The binding site on this HTH marR-type domain-containing protein, from an unclassified Rhodococcus, poses a problem of mixed chemistry. Its largely helical surface sets leucines among hydroxyl groups, acids and bases, so a nanobody must cover greasy patches without leaving buried polar groups unpaired.

Target sequence: MTQYTVLLTLSDVPDMSGAQLARSCGVTQQSMAGVLNGLHRKRLIARQQSDTHGRVVLSNITSEGSLVLGRALIDVERVERTLAGSFTPEEHAAFCDFLVRTSAVFTGDALD

Starting nanobody: QVQLVESGGGLVQAGDSLRLSCAASGRTFSVHVMGWFRQALGKEREFVAVIGYSGETTYYTDSVKGRFTISRDNAKNTVYLQMNSLKPEDTAVYYCARRHVFAPLGGFGPENYHYWGQGTQVTVSS

The two are predicted to dock like this:
């Protein structure tokens, strides 16, 4: 589970709780909490309390998060051209996640 | 939450050009793949063109290659379809669509797109 996958999810759906994100990404709430803390520390997401559930914290991607995600997506786009629909959506997501994580080794580390 | 609004359709003659625009709401436009689809009367919705995040990667259905150009302006949250050398068979309702974030760019079917505009009619008379 990577910061890339969380940012991509939040770019699609705003105002997600840690529980919603954990379910969406198929991980434990504890694992998701760690990823969200890292993203928040980097200012790539913002947090706010829910108006209807006083202890629930909702996450949203920031403008900085969108820019960082956009740079990662340039590399994903290049791979997608090569693969041209050869993978299932699950396979594609896993491959793009691996690509972004390995790419961060070479380009300086905005995402883990 | 995401709204896509197409504009620029109309009635034109064969050989004419039109430029369609699609205005997208929201602050994450630049990180989404955008596409154009069309649906002629009595037919299924079909893929026309898709553009990647930066605007550098595009794909087109064979029947429009060389005539249509998809482009985007991330600062204005807008995607465009420039349609040149229009033919009567291009007559359709044209839809702007935003890809599911985990769908592959090369997945051209409408099942890979989550958000759709209301459409704009393009009619090409002979």
């Amino acid at each position: 589970m990577t910061q890339y996958t969380v940012l991509l999810t939040l770019s699609d759906v705003p105002d997600m709780s840690g529980a919603q994100l954990a379910r969406s990404c198929g991980v434990t709430q504890q694992s998701m909490a760690g990823v969200l803390n890292g993203l928040h520390r980097k200012r790539l997401i913002a947090r706010q309390q829910s108006d209807t559930h006083g202890r629930v914290v909702l996450s949203n991607i920031t403008s900085e998060g969108s820019l960082v995600l956009g740079r990662a997506l340039i590399d994903v786009e290049r791979v997608e051209r090569t693969l041209a629909g050869s993978f299932t959506p699950e396979e594609h997501a896993a491959f793009c996640d691996f690509l972004v994580r390995t790419s961060a080794v070479f380009t300086g580390d905005a995402l883990d | 939450q995401v709204q896509l609004v197409e504009s620029g359709g109309g009635l034109v003659q064969a050989g004419d050009s039109l430029r369609l625009s699609c205005a997208a709401s929201g602050r994450t436009f630049s990180v989404h793949v955008m596409g154009w689809f069309r649906q002629a009367l009595g037919k299924e919705r079909e893929f026309v063109a898709v553009i990647g995040y930066s605007g550098e990667t595009t794909y087109y259905t064979d029947s429009v290659k060389g005539r249509f150009t998809i482009s985007r302006d991330n600062a204005k949250n807008t995607v465009y379809l420039q349609m040149n050398s229009l033919k009567p068979e291009d007559t359709a309702v044209y839809y702007c669509a935003r890809r599911h974030v985990f769908a592959p760019l090369g997945g051209f079917g409408p099942e890979n797109y989550h958000y759709w505009g209301q459409g704009t009619q393009v009619t090409v008379s002979s």

Every structure and outcome here is a prediction, and none of these binders has been made or assayed. Numbering runs sequentially along each chain, not by an antibody scheme, and residues belong to the nanobody unless marked as the target's. Each trial edits the parent sequence, the best design so far.

## Trial 1: positions 53 and 104

Problem: What follows from p.Tyr53Ser in CDR2 with p.Pro104His in CDR3?

Solution: The pair scores far below the parent sequence. Tyr53 lies against target Leu73 and Glu77, with a backbone hydrogen bond to the latter, while Pro104 has no lasting contact. The variant cannot be placed reliably. Losing the aromatic surface may be responsible, but so may losing proline's restraint on the loop.

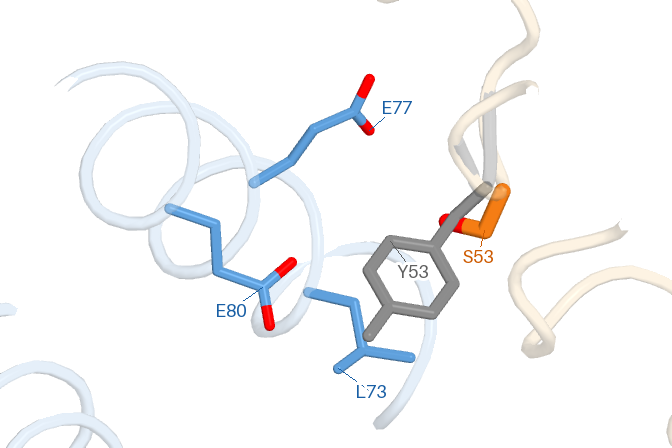
The p.Tyr53Ser variant is laid onto the earlier pose by target Leu73, Glu77 and Glu80, with the old side chain gray, the new one orange and target residues blue. Only one of the repeated predictions is pictured each time, with dashes for its possible hydrogen bonds; the text goes by what most predictions agree on, which may be fewer bonds.

## Trial 2: positions 54 and 101

Problem: How does p.Ser54Gly in CDR2 fare alongside p.Val101Tyr in CDR3?

Solution: This variant scores far below the parent sequence. Ser54 only grazes target Ile74 and Glu77, whereas Val101 rests on target Leu8 and Asp12. No dependable binding geometry emerges. Tyrosine may be too bulky here, though glycine could also loosen CDR2.

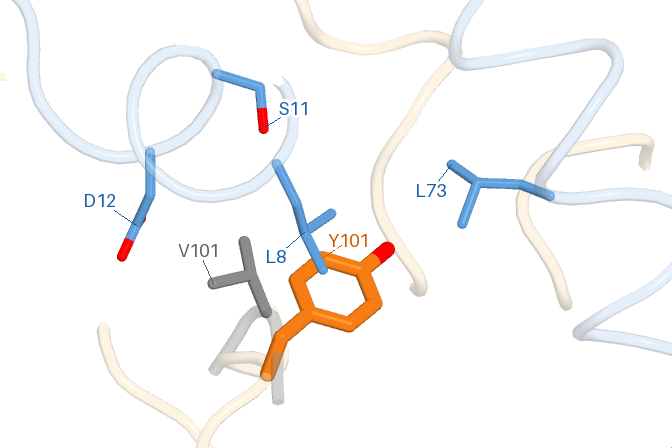
The p.Val101Tyr variant is overlaid on the earlier pose near target Leu8, Ser11, Asp12 and Leu73.

## Trial 3: positions 27 and 98

Problem: What happens when two arginines change, through p.Arg27Leu in CDR1 and p.Arg98Lys in CDR3?

Solution: The design scores below the parent sequence. Lys98 keeps the salt bridge to target Asp12, but leucine cannot replace Arg27's hydrogen bond to the backbone of target Ile61. Thr28 also loses its contacts with target Ser11, while Ser54 gains hydrogen bonds to target Glu77. A weaker CDR1 hold may explain the decline, although neither edit is tested alone.

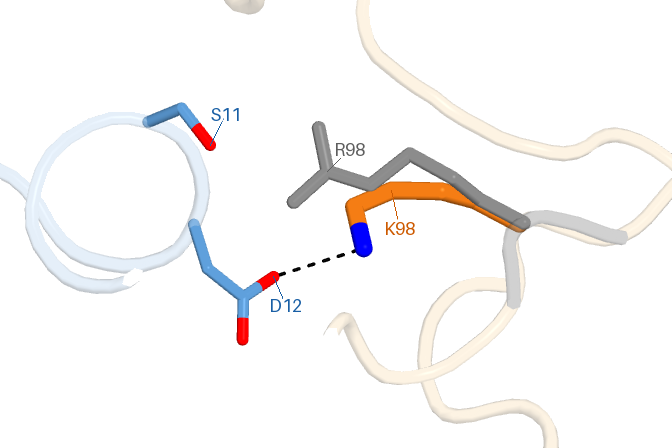
The p.Arg98Lys edit is shown with target Ser11 and Asp12.

## Trial 4: positions 27 and 57

Problem: What comes of combining p.Arg27Ser in CDR1 with p.Thr57His in CDR2?

Solution: The combination scores far below the parent sequence, and its placement is uncertain. Serine is probably too short to reach the backbone of target Ile61 as Arg27 does. Thr57 packs against and hydrogen-bonds to target Glu77 and Arg81, an arrangement that a bulkier imidazole may disturb.

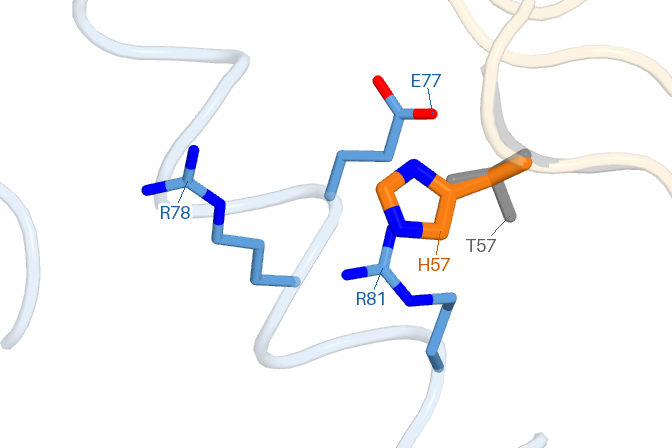
The p.Thr57His variant is superposed on the earlier pose beside target Glu77, Arg78 and Arg81.

## Trial 5: positions 53 and 105

Problem: Where do p.Tyr53Asn and, in CDR3, p.Leu105Ile leave the design?

Solution: It scores far below the parent sequence, with no trustworthy pose. Asparagine offers little to cover target Leu73, and isoleucine reshapes the side chain resting on target Glu80. Both small polar replacements for Tyr53 fare badly, suggesting a need for a broad ring, though each comes with a second edit.

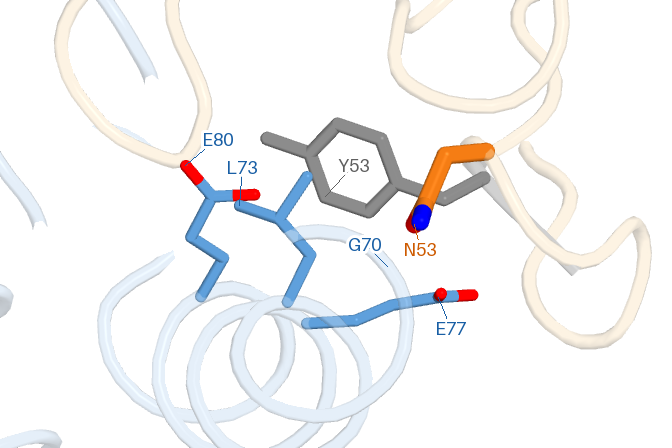
The p.Tyr53Asn variant is laid onto the earlier pose among target Gly70, Leu73, Glu77 and Glu80.

## Trial 6: positions 52 and 98

Problem: What is the effect of p.Gly52Glu in CDR2 together with p.Arg98Phe?

Solution: Together they score below the parent sequence, and the model settles on no clear pose. Gly52 just brushes target Glu77, so glutamate there may bring like charges together. Phenylalanine, meanwhile, cannot form Arg98's salt bridge with target Asp12.

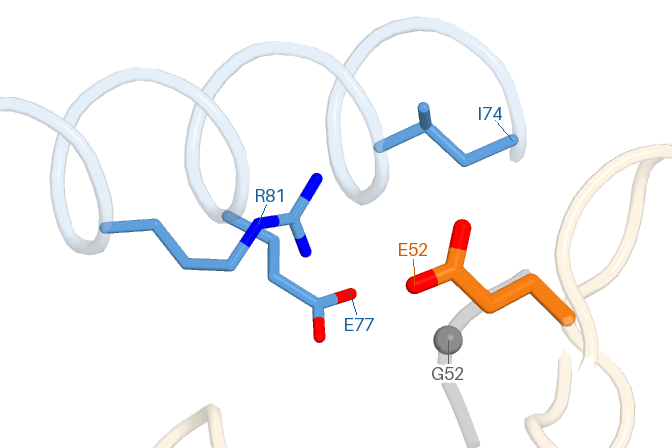
The p.Gly52Glu edit appears with target Ile74, Glu77 and Arg81.

## Trial 7: positions 102 and 115

Problem: How do the CDR3 edits p.Phe102Leu and p.Tyr115Phe compare with the parent sequence?

Solution: They score below it, leaving the binding geometry unresolved. Phe102 sits against target Thr5 and Leu8, which the smaller leucine may cover less well. Tyr115 hardly meets target Asp12, but its lost hydroxyl could still matter.

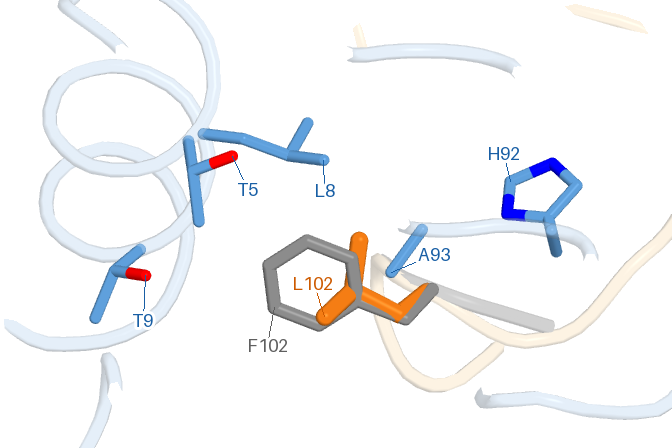
The p.Phe102Leu edit is drawn with target Thr5, Leu8, Thr9, His92 and Ala93.

## Trial 8: position 98

Problem: What does p.Arg98Tyr do on its own?

Solution: It scores below the parent sequence and yields no reliable pose. Tyrosine can donate a hydrogen bond but has no positive charge to pair with target Asp12. This single edit shows that position 98 matters, probably through its salt bridge.

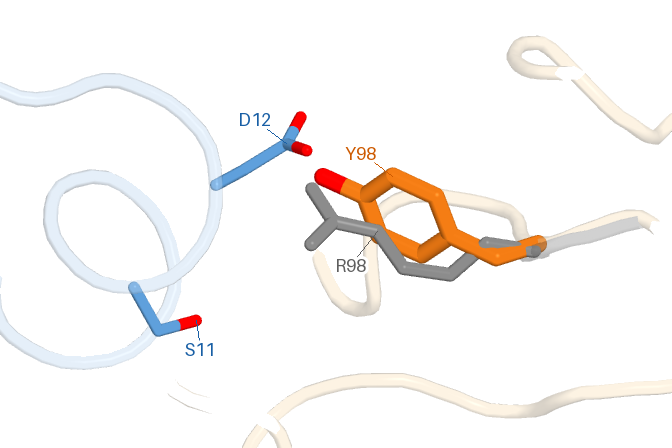
The p.Arg98Tyr variant is overlaid on the earlier pose next to target Ser11 and Asp12.

## Trial 9: positions 32 and 114

Problem: What results from replacing two histidines, with p.His32Thr in CDR1 and p.His114Asn in CDR3?

Solution: The result scores far below the parent sequence and cannot be positioned with confidence. His32 leans on target Ser11 and hydrogen-bonds to its backbone, which threonine may be too short to do. His114 only skims target Asp12, making position 32 the likelier, though unproven, cause.

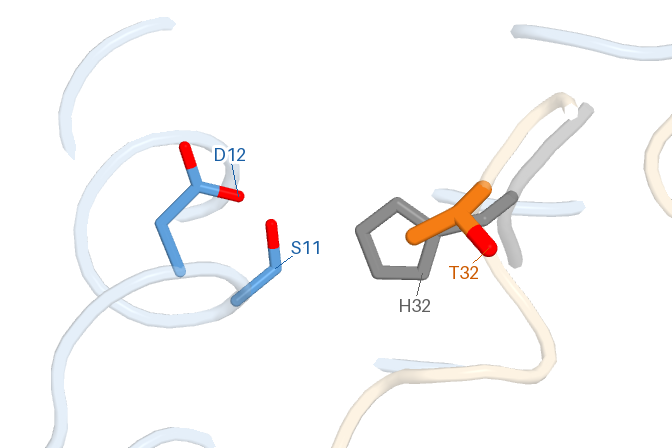
The p.His32Thr edit is shown beside target Ser11 and Asp12.

## Trial 10: position 102

Problem: How does a larger ring, p.Phe102Trp, fare?

Solution: Tryptophan scores below the parent sequence. Phenylalanine's packing against target Thr5 and Leu8 gives way to an uncertain pose. Extra aromatic area evidently does not help, perhaps because the rigid indole fits poorly.

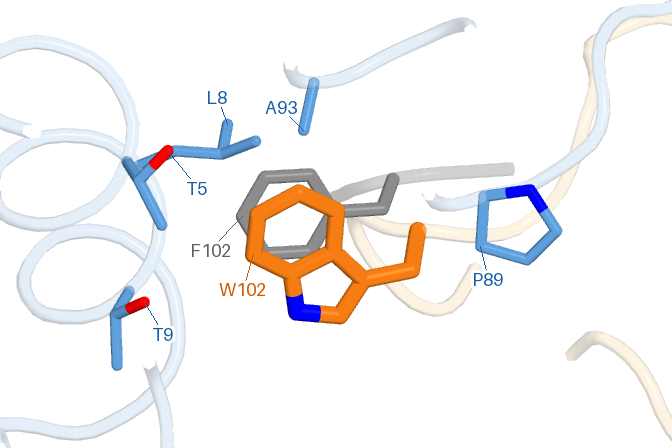
The p.Phe102Trp edit appears with target Thr5, Leu8, Thr9, Pro89 and Ala93.

## Trial 11: positions 102 and 105

Problem: What happens when p.Phe102Arg and p.Leu105Arg add two charges to CDR3?

Solution: The pair scores above the parent sequence, and both edits are carried forward. Where Phe102 lay against target Thr5 and Leu8, Arg102 hydrogen-bonds to target Thr9 and the backbone of target Ser24. Leu105 merely rested on target Glu80, whereas Arg105 forms a salt bridge with it and a hydrogen bond to target His92. Long, flexible donors seem to suit these polar groups, though the credit cannot be divided.

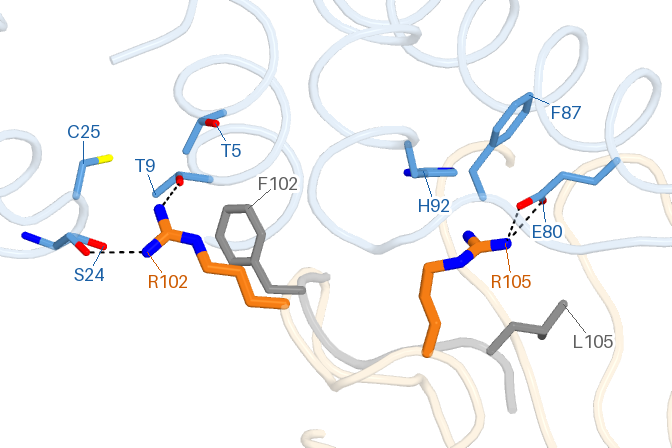
The p.Phe102Arg and p.Leu105Arg edits are shown with the old binder laid onto the new pose, near target Thr9, Ser24, Glu80 and His92.

## Trial 12: position 102

Problem: What difference does p.Arg102Tyr make?

Solution: It scores about level with the parent sequence, which keeps Arg102. Tyrosine gives up the bond to target Ser24, still hydrogen-bonds to target Thr9, and packs against target Leu8. Glu56 also gains a backbone hydrogen bond to target Arg81. Reaching target Thr9 may matter more here than carrying a charge.

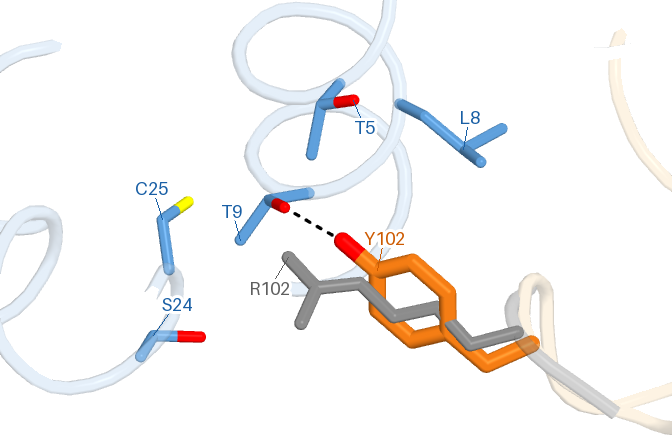
The p.Arg102Tyr edit is drawn with target Thr5, Leu8, Thr9, Ser24 and Cys25.

## Trial 13: positions 54 and 57

Problem: How does CDR2 respond to p.Ser54Thr with p.Thr57Gly?

Solution: The variant scores far below the parent sequence, with no dependable placement. In the parent sequence, Ser54 now touches target Ile74 and hydrogen-bonds to target Glu77, while Thr57 hydrogen-bonds to target Arg81. An added methyl may crowd position 54, and glycine removes the hydroxyl at 57.

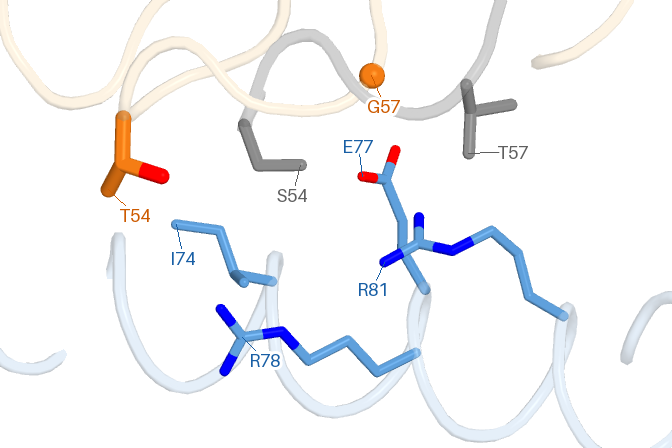
The p.Ser54Thr and p.Thr57Gly edits appear with target Ile74, Glu77, Arg78 and Arg81.

## Trial 14: position 53

Problem: What does p.Tyr53Trp do by itself?

Solution: It scores above the parent sequence and is kept. Tyr53 at this stage packs only against target Leu73, while Trp53 also covers target Glu77 and makes a backbone hydrogen bond to it. Ser54 and Glu56 gain backbone hydrogen bonds to target Glu77 and Arg81 respectively, although Arg105 loses its bond to target His92. The broader ring appears to seat CDR2 better on the helix.

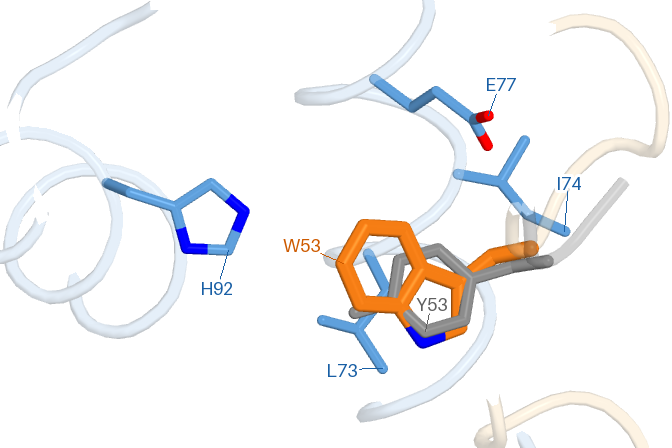
The p.Tyr53Trp edit is shown with target Leu73, Ile74, Glu77 and His92.

## Trial 15: positions 56 and 98

Problem: What follows when p.Glu56Tyr in CDR2 and p.Arg98Asn remove two charges?

Solution: The design scores far below the parent sequence and has no clear pose. Glu56 forms salt bridges with target Arg78 and Arg81, and Arg98 holds target Asp12 by a salt bridge and a hydrogen bond to its backbone. Neutral replacements cannot supply these ion pairs, which probably explains the fall.

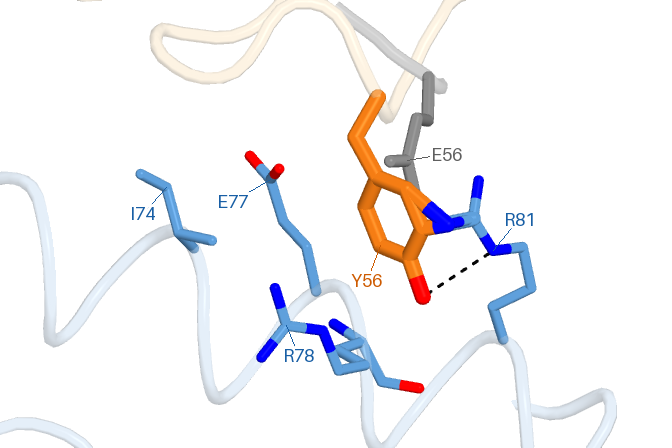
The p.Glu56Tyr edit is drawn with target Ile74, Glu77, Arg78 and Arg81.

## Trial 16: positions 52 and 101

Problem: What is the outcome of p.Gly52His with p.Val101Ala?

Solution: The pair scores above the parent sequence, and both edits are kept. Like glycine, His52 only grazes target Glu77, so its contacts explain little. Ala101 retains valine's contact with target Leu8 and trades packing against target Asp12 for a backbone hydrogen bond to it.

Elsewhere, Arg102 gains packing on target Leu8 and another hydrogen bond to target Ser24, and Arg27 bonds to target Ser63, while Arg98 loses its bond to the backbone of target Asp12. Alanine may let CDR3 settle closer, but neither edit is isolated.

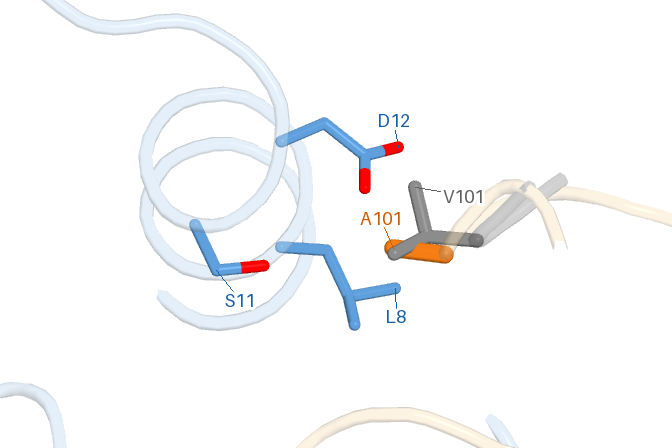
The p.Val101Ala edit appears with target Leu8, Ser11 and Asp12.

## The resulting design

The best design carries p.Gly52His, p.Tyr53Trp, p.Val101Ala, p.Phe102Arg and p.Leu105Arg. It scores far above the starting nanobody, and its interface is predicted with confidence.

Final nanobody: QVQLVESGGGLVQAGDSLRLSCAASGRTFSVHVMGWFRQALGKEREFVAVIHWSGETTYYTDSVKGRFTISRDNAKNTVYLQMNSLKPEDTAVYYCARRHARAPRGGFGPENYHYWGQGTQVTVSS

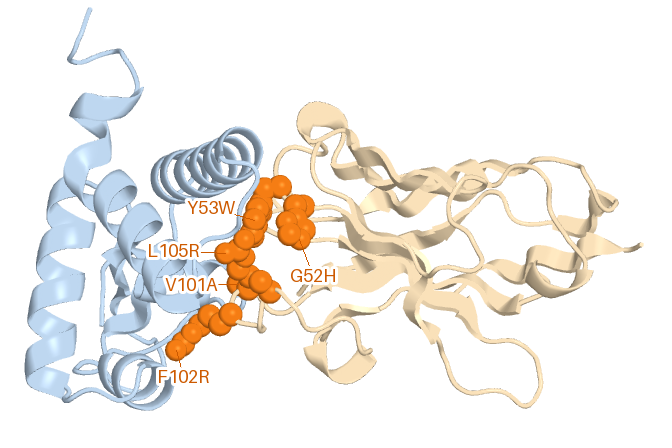
The whole final complex shows the target in pale blue, the binder in pale orange and the side chains that differ from the start as orange spheres.

## What this target wants

In CDR2, the predictions favor a broad aromatic at 53, with tryptophan the best tried, over target Leu73 and Glu77. The small hydroxyls of Ser54 and Thr57 pair with target Glu77, and an acid at 56 meets target Arg78 and Arg81.

In CDR3, they favor arginine at 98 for target Asp12, a small side chain at 101 by target Leu8, arginine or tyrosine at 102 to reach target Thr9, and arginine at 105 for target Glu80. In CDR1, they favor keeping Arg27 near target Ser63 and His32 against target Ser11.

The predictions disfavor an aromatic at 98 and tryptophan at 102. On the weaker evidence of paired edits, they also count against small polar residues at 53, an acid at 52, bulk at 101, and replacing the hydrogen-bonding and charged residues at 54, 56 and 57.